# A nanobody against a HicB-like antitoxin

The binder covered a patch of β-strands, with neighbouring loops and an adjacent helix, on a bacterial HicB-like antitoxin domain protein. This surface offered aromatic and aliphatic side chains for packing, along with serines and acidic residues for hydrogen bonding.

Target sequence: MPHYIAIVHKDDSSAYGISFPDLPGCFSAADGEGEILPNAMEALELYFEDVSDHPAPKGIEEVRAMPQIAADLTSGAYLIAVPYRFNGGKSQRVNITLPKGLLRLIDEEAARRKMTRSAFIGQAAEREVLE

Starting nanobody (VHH): QVQLQESGGGLVQPGGSLRLSCAASGFTFSKYIMSWVRQAPGEGREWVSTIFWSGTYPYYADSVKGRFTIARDNVKNTLYLLMDSLKSDDTAVYYCARNKKYNVLFDYWGQGTQVTVSS

In silico complex, binder last:
């Protein structure tokens, strides 16, 4: 699974700011530490929504060595690795056929997790494809 | 009601400079990430620059890095773009945009100001 390196910063009067050195124009923010990674992942999905060409991610050591990044790190910024799922970010309507018994089990499990059928199927397929 | 009003565009020769301004009202300006986006004739919109809340963390597209400077004044609720060493490729309508909370999308735009670079 590819990871894009993000730099996380916080000045005196702000939430956490998030930017991606490899991805011009890709930004996010978070009010608390627990939201940093989920929000960064959402930003990647939105950034690539209509883009077919995905730049190869730089490794963390390569990013850390970039002069502007090195300066930001001495000022208290830090790096995180943000996973990106290659299958794109936008949903498409598709029709599928599933065995009746399997579909019932899918619907029962989705309901138990408070998810839609489509969300459950997508999550399960993503897990299988990206492992 | 959110309003963004750009000004400062005009006709300039290659190598020249312009300073764009964007007056913001109807929201707490200092709590939003702000951006400049441009659109050349017949093309889609292109991200130019983004600045985080305090003004400490500016970011630029590769095409303008080193030539353009984004700044904000949270007292005057104004976003700025200082454009130096202008090229014909910089000809576009420049829009002030408010970033949607916590992502790359924009939820409000100004009407735009025309910048024309011609010899």
């Amino acid at each position: 699974m590819p990871h894009y390196i993000a730099i996380v910063h916080k000045d005196d009067s702000s939430a956490y700011g998030i930017s991606f050195p490899d991805l011009p124009g890709c930004f996010s923010a978070a009010d608390g530490e627990g939201e940093i990674l989920p929000n960064a992942m959402e930003a990647l999905e939105l950034y690539f929504e209509d883009v077919s060409d995905h730049p190869a991610p730089k490794g963390i050591e390569e990013v850390r060595a970039m002069p502007q990044i090195a300066a930001d790190l001495t000022s208290g910024a830090y790096l995180i690795a943000v996973p990106y799922r290659f299958n794109g970010g936008k949903s498409q309507r598709v029709n599928i056929t599933l065995p009746k018994g399997l579909l019932r089990l899918i619907d029962e499990e989705a309901a138990r997790r408070k998810m839609t059928r489509s969300a459950f199927i997508g999550q399960a397929a993503e897990r299988e494809v990206l492992e | 009601q959110v309003q963004l009003q750009e000004s400062g565009g005009g006709l300039v020769q290659p190598g020249g400079s312009l300073r764009l301004s964007c007056a913001a009202s109807g929201f707490t300006f200092s709590k939003y990430i702000m951006s400049w986006v441009r659109q050349a004739p017949g093309e889609g919109r292109e991200w130019v620059s983004t600045i985080f809340w305090s003004g400490t963390y500016p970011y630029y597209a590769d095409s303008v890095k080193g030539r353009f400077t984004i700044a904000r004044d949270n007292v005057k609720n104004t976003l700025y773009l200082l454009m130096d060493s202008l090229k014909s490729d910089d000809t576009a309508v420049y829009y002030c945009a408010r970033n949607k909370k916590y992502n790359v999308l924009f939820d409000y735009w100004g009407q735009g100001t025309q910048v024309t670079v011609s010899s």

Residues are numbered sequentially along each chain, not by an antibody scheme. All structures and binding effects were computed, not measured. Each mutant was compared with the parent sequence, the best design up to that point.

## 1. F52V

Predicted affinity went down with F52V. In the binder's CDR2, Phe52 had rested against target His9, Gly17 and Phe27. The valine mutant could not be placed reliably, so its contacts were unknown, but the smaller side chain probably could not span this patch. Phe52 stayed.

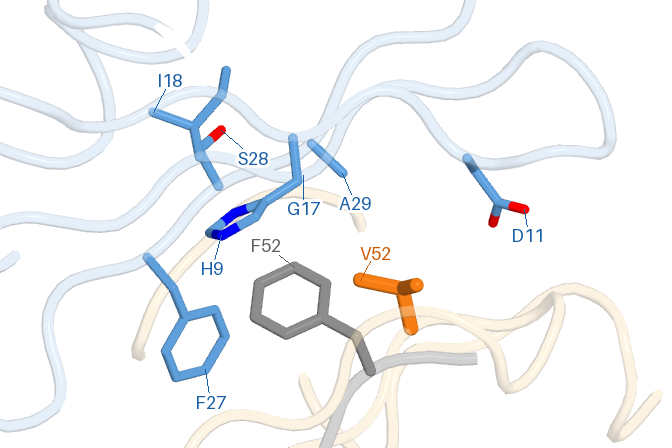
F52V near target His9, Gly17 and Phe27, with the old side chain gray, the new one orange and target residues blue. Throughout, dashed lines are the polar contacts of just the one model drawn; the description keeps to bonds found in a majority of the models.

## 2. Y59P

The modelled complex suggested that Y59P loosened binding. Tyr59 in CDR2 had hydrogen-bonded to target His9 and Ser19 and leaned on Ser19 and Phe27. Proline, lacking the hydroxyl and the reach, kept only the Phe27 contact, and binder Trp53 lost touch with target Gly17. The edit was dropped.

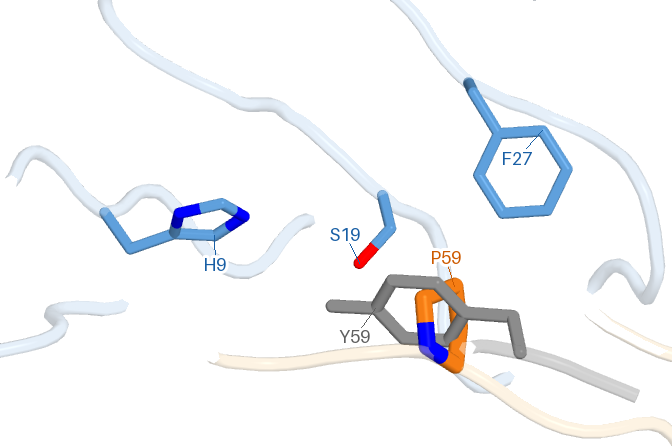
Y59P beside target His9, Ser19 and Phe27.

## 3. Y102L

The Y102L mutant was predicted to bind about as tightly as the parent sequence. This CDR3 position kept its backbone hydrogen bond to target Ser28 but lost its contacts with Ala29 and Asp31. A new salt bridge from binder Lys101 to target Asp31 may have compensated. The parent sequence stood.

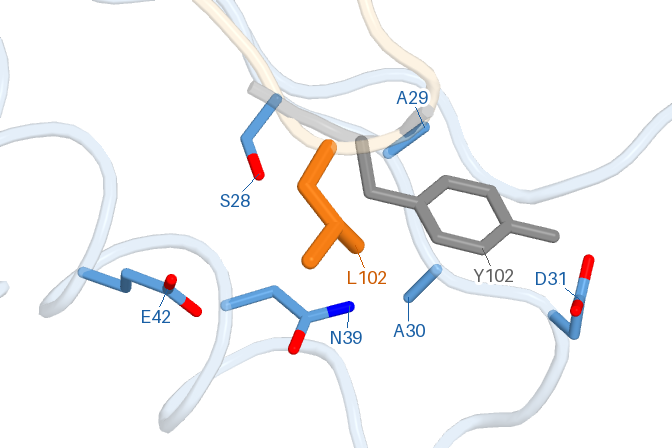
Y102L with target Ser28, Ala29 and Asp31.

## 4. I33T

The model suggested that I33T left affinity lower than before. Ile33 in CDR1 had only grazed target Ser28 and Ala29. Threonine made no lasting contact, and binder Trp53 lost its packing against target Ser14. Isoleucine, which was retained, may have supported neighbouring interface residues.

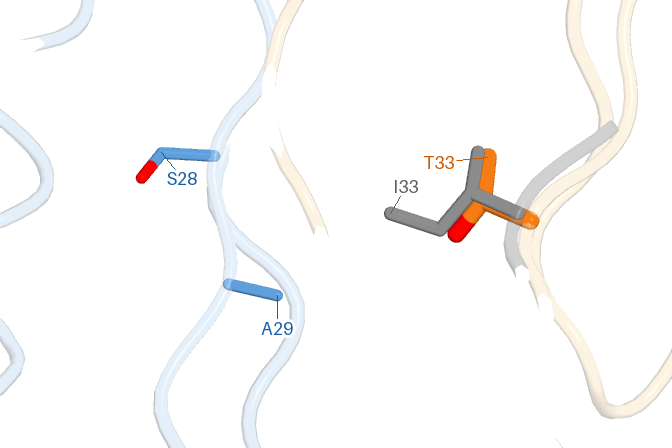
I33T near target Ser28 and Ala29.

## 5. Y102F

The computed verdict on Y102F was essentially unchanged binding. Phenylalanine preserved the backbone bond to target Ser28 and the packing against Ala29 and Asp31, while binder Tyr57 gained contact with target Asp11. The lost hydrogen bond to Asp31 thus appeared dispensable. The edit was not adopted.

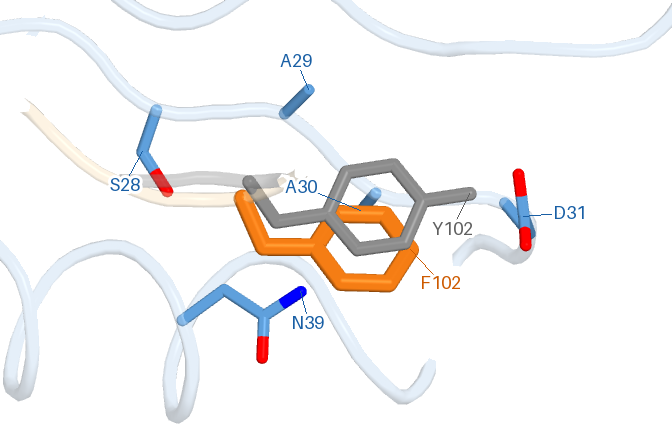
Y102F alongside target Ser28, Ala29 and Asp31.

## 6. T50L and S54D

Predicted affinity fell sharply with T50L and S54D. In CDR2, Thr50 had touched target Phe27, and Ser54 had hydrogen-bonded to target Asp11. No dependable complex emerged for the mutant. Aspartate may have repelled Asp11, or leucine crowded Phe27, but the effects could not be separated. Both were discarded.

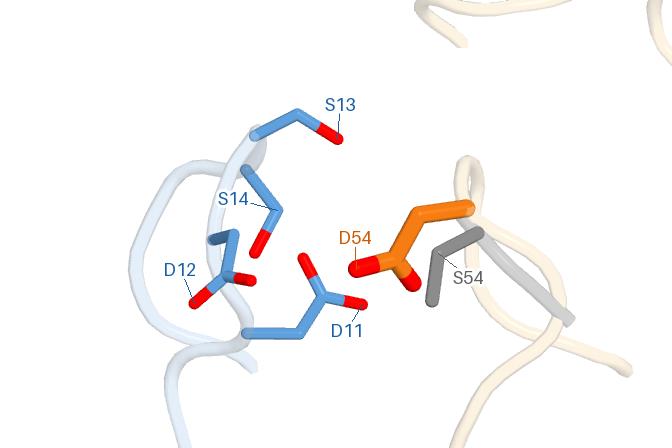
S54D, laid onto the parent's pose, near target Asp11, Asp12, Ser13 and Ser14.

## 7. Y102K and V104P

The modelled complex suggested that Y102K with V104P tightened binding. Lys102 kept the backbone bond to target Ser28 but shed tyrosine's other contacts. Further along CDR3, Val104 had touched target Cys26, Phe27 and Leu46, whereas proline met Cys26 and the helix residues Ala43 and Tyr47. Binder Tyr59 lost its hydrogen bond to target His9. Proline may have stiffened the loop against the helix, although neither edit was tested alone. Both were carried forward.

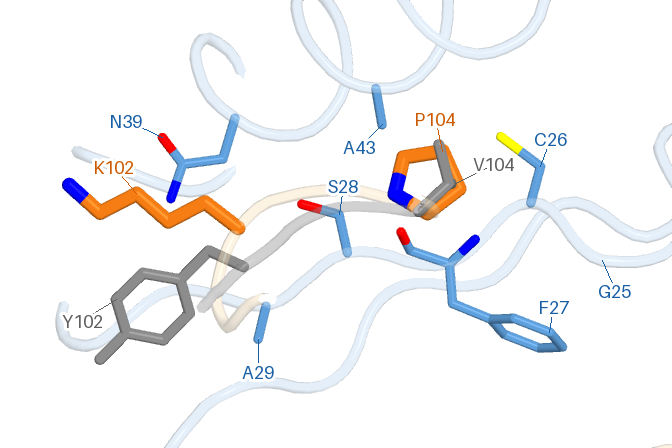
V104P and Y102K with target Cys26, Phe27, Ser28 and Ala43.

## 8. K101G

The K101G mutant was predicted to bind less tightly than the parent sequence. Lys101 in CDR3 had merely brushed target Ser28 and Ala29, and glycine made no stable contact, yet the binder shifted. Its Ile33 and Asn99 gained target Phe27, and its Lys102 gained Ala29, while its Trp47, Phe52 and Trp53 lost target Phe27, His9 and Tyr16, respectively. Added loop flexibility may have unseated these aromatics. Lysine stayed.

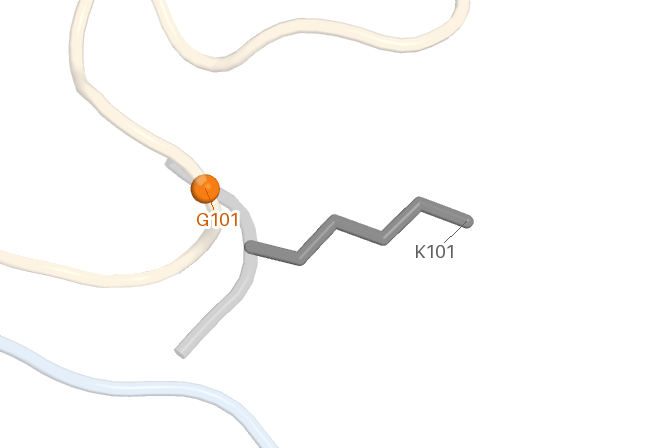
K101G, with no target residue close enough to draw.

## 9. F29S

The model suggested that F29S lowered affinity. Neither residue at this CDR1 position steadily touched the target. Binder Tyr59 and Pro104 gained packing on target His9 and Leu46, and binder Lys102 a salt bridge to target Asp31, so the contacts did not explain the loss. The binder kept Phe29, which may have anchored its loop internally.

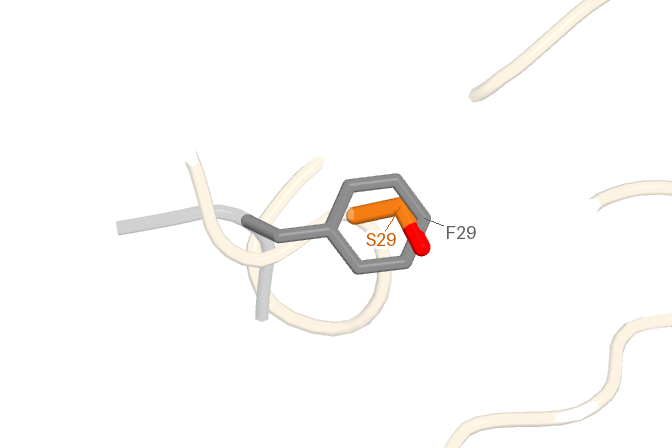
F29S, with no target residue within drawing range.

## 10. W53L

The computed verdict on W53L was reduced binding. Trp53 in CDR2 had lain across target Ala15, Tyr16, Gly17 and Ala29, whereas leucine offered only a backbone hydrogen bond to target Asp11. A broad, flat ring seemed better suited to this patch of mostly small residues, and tryptophan remained.

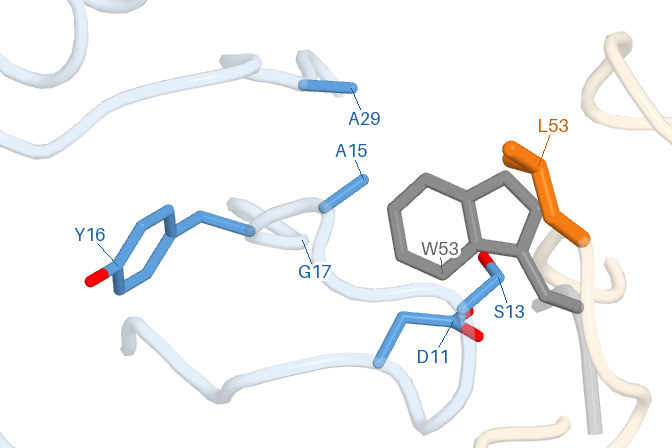
W53L with target Asp11, Ala15, Tyr16, Gly17 and Ala29.

## 11. Y57T and P104S

Predicted affinity dropped steeply with Y57T and P104S. Tyr57 in CDR2 had packed against target His9 and Asp72, while threonine scarcely reached His9. Ser104 touched target Cys26 and Phe27 and bonded backbone to backbone with Phe27, but left Ala43 and Tyr47. Lost packing at either site could have been responsible. Neither edit was kept.

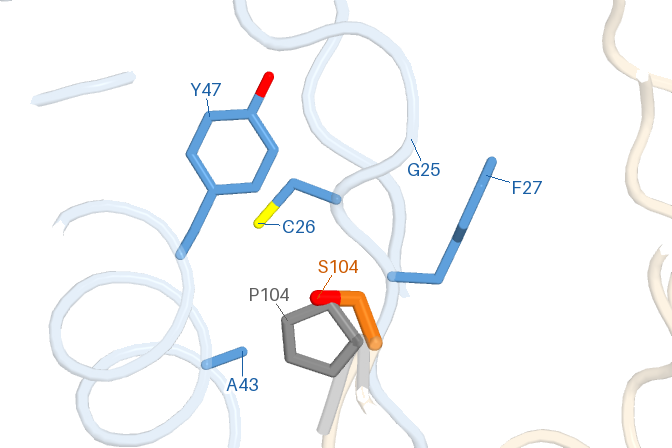
P104S among target Cys26, Phe27, Ala43 and Tyr47.

## 12. N99Q

The modelled complex suggested that N99Q tightened binding. Asn99 in CDR3 had made no persistent target contact. Glutamine packed against target Phe27 and hydrogen-bonded to its backbone, and binder Pro104 gained target Leu46. The extra methylene apparently brought the amide within reach. N99Q joined the parent sequence.

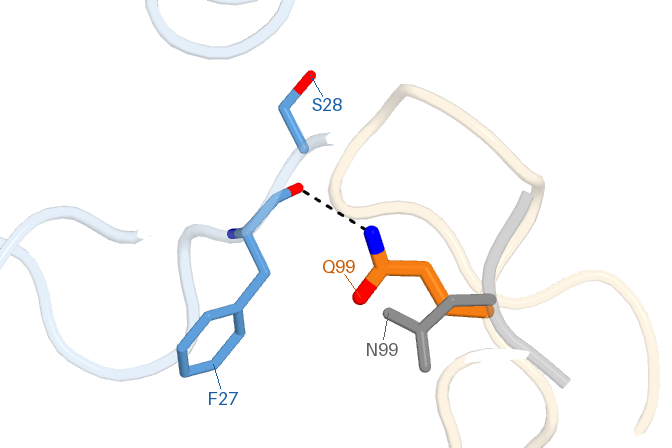
N99Q beside target Phe27 and Ser28.

## 13. Y57R

The Y57R mutant was expected to bind about as tightly as the parent sequence. Tyrosine had rested on target His9 and Asp72. Arginine kept the His9 packing, added a hydrogen bond there and formed a salt bridge with Asp72. However, binder Pro58 and Tyr59 both lost contact with target Gln68, perhaps cancelling the gain. Tyrosine stayed.

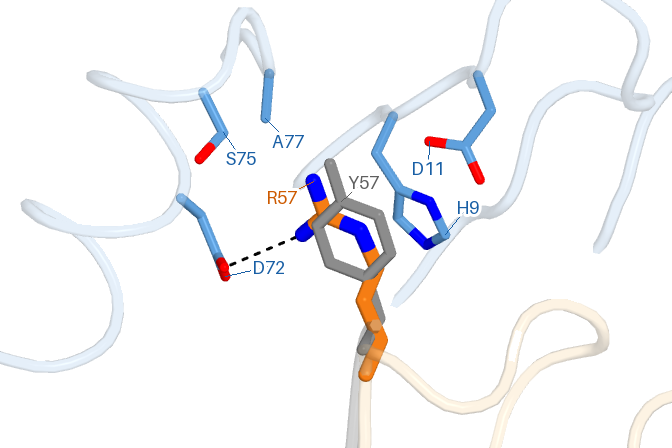
Y57R near target His9, Asp11 and Asp72.

## 14. P104M

The model suggested that P104M left affinity far lower than before. Methionine kept target Cys26 and Tyr47 but lost Ala43 and Leu46, and binder Gln99 stopped packing against target Phe27. As with serine, a new backbone bond to Phe27 accompanied the decline, suggesting that proline's compact fit against the helix mattered more. Proline was retained.

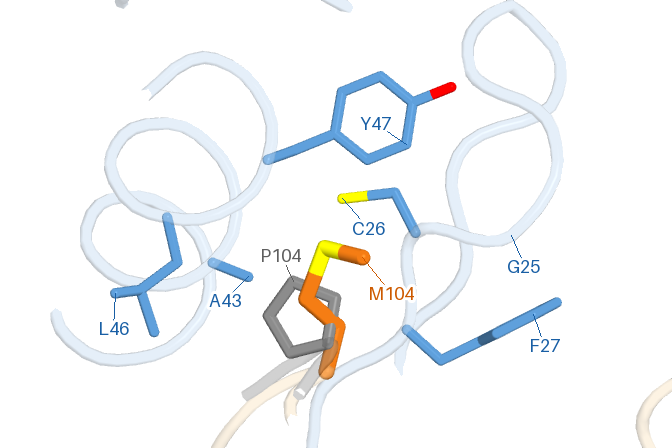
P104M with target Cys26, Phe27, Ala43, Leu46 and Tyr47.

## 15. F52S and Y57N

The computed verdict on F52S with Y57N was greatly reduced binding. Binder Phe52 had covered target His9, Gly17 and Phe27, and binder Tyr57 had met His9 and Asp72. The mutant yielded no trustworthy placement. Removing both rings probably stripped the packing around His9, though each edit's share was unknown. Both were rejected.

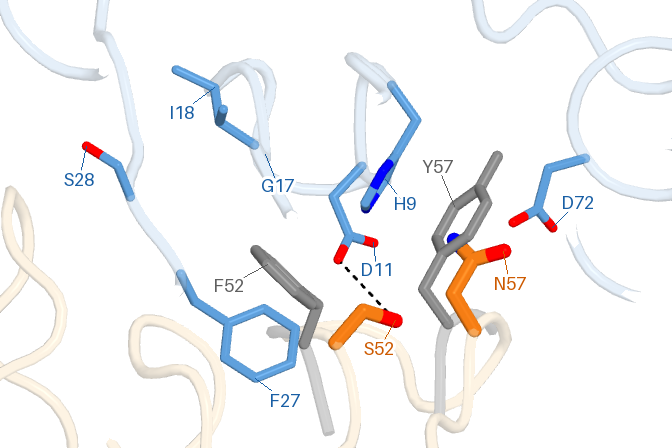
F52S and Y57N near target His9, Gly17, Phe27 and Asp72.

## 16. K101G

Predicted affinity went up with K101G. Lysine had only skimmed target Ala29, glycine made no steady contact, and binder Lys102 gained packing on Ala29. The parent sequence differed from that of mutant 8 only by N99Q, so Gln99's hold on target Phe27 may have let the loop relax without displacing the binder. The edit was kept.

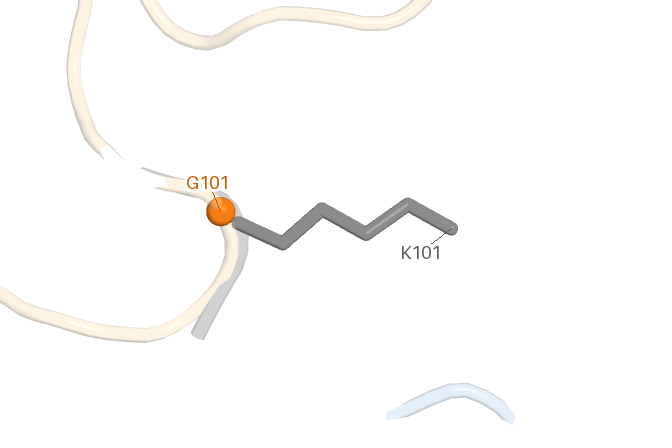
K101G, with no target residue near enough to show.

## What the target favoured

The best design carried N99Q, K101G, Y102K and V104P and was predicted to bind far better than the starting nanobody.

Final sequence: QVQLQESGGGLVQPGGSLRLSCAASGFTFSKYIMSWVRQAPGEGREWVSTIFWSGTYPYYADSVKGRFTIARDNVKNTLYLLMDSLKSDDTAVYYCARQKGKNPLFDYWGQGTQVTVSS

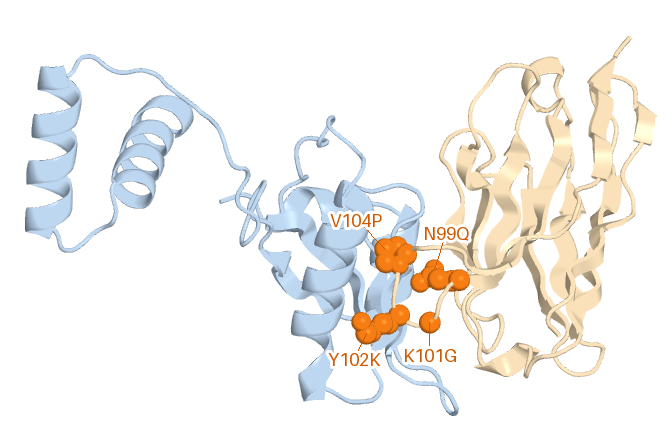
The final complex, with the target pale blue, the binder pale orange and side chains that differ from the start as orange spheres.

The predictions favoured aromatic side chains at binder positions 52, 53 and 59, spread over the target's strands, with framework Trp47 and CDR2 Thr50 also meeting target Phe27 and binder Ser54 bonding to target Asp11. In CDR3, they favoured glutamine at 99 to reach the Phe27 backbone and proline at 104 against the helix. Binder position 57 accepted tyrosine or arginine. Position 102 was also tolerant, probably because its backbone made the bond to target Ser28, although the final lysine also touched target Asn39 and paired with Glu42.

The predictions argued against shrinking the CDR2 aromatics, replacing binder Pro104, or putting small polar residues at binder positions 29 and 33. An acid facing target Asp11 was suspect, though never tested alone, and glycine at binder position 101 was favoured only once Gln99 was in place.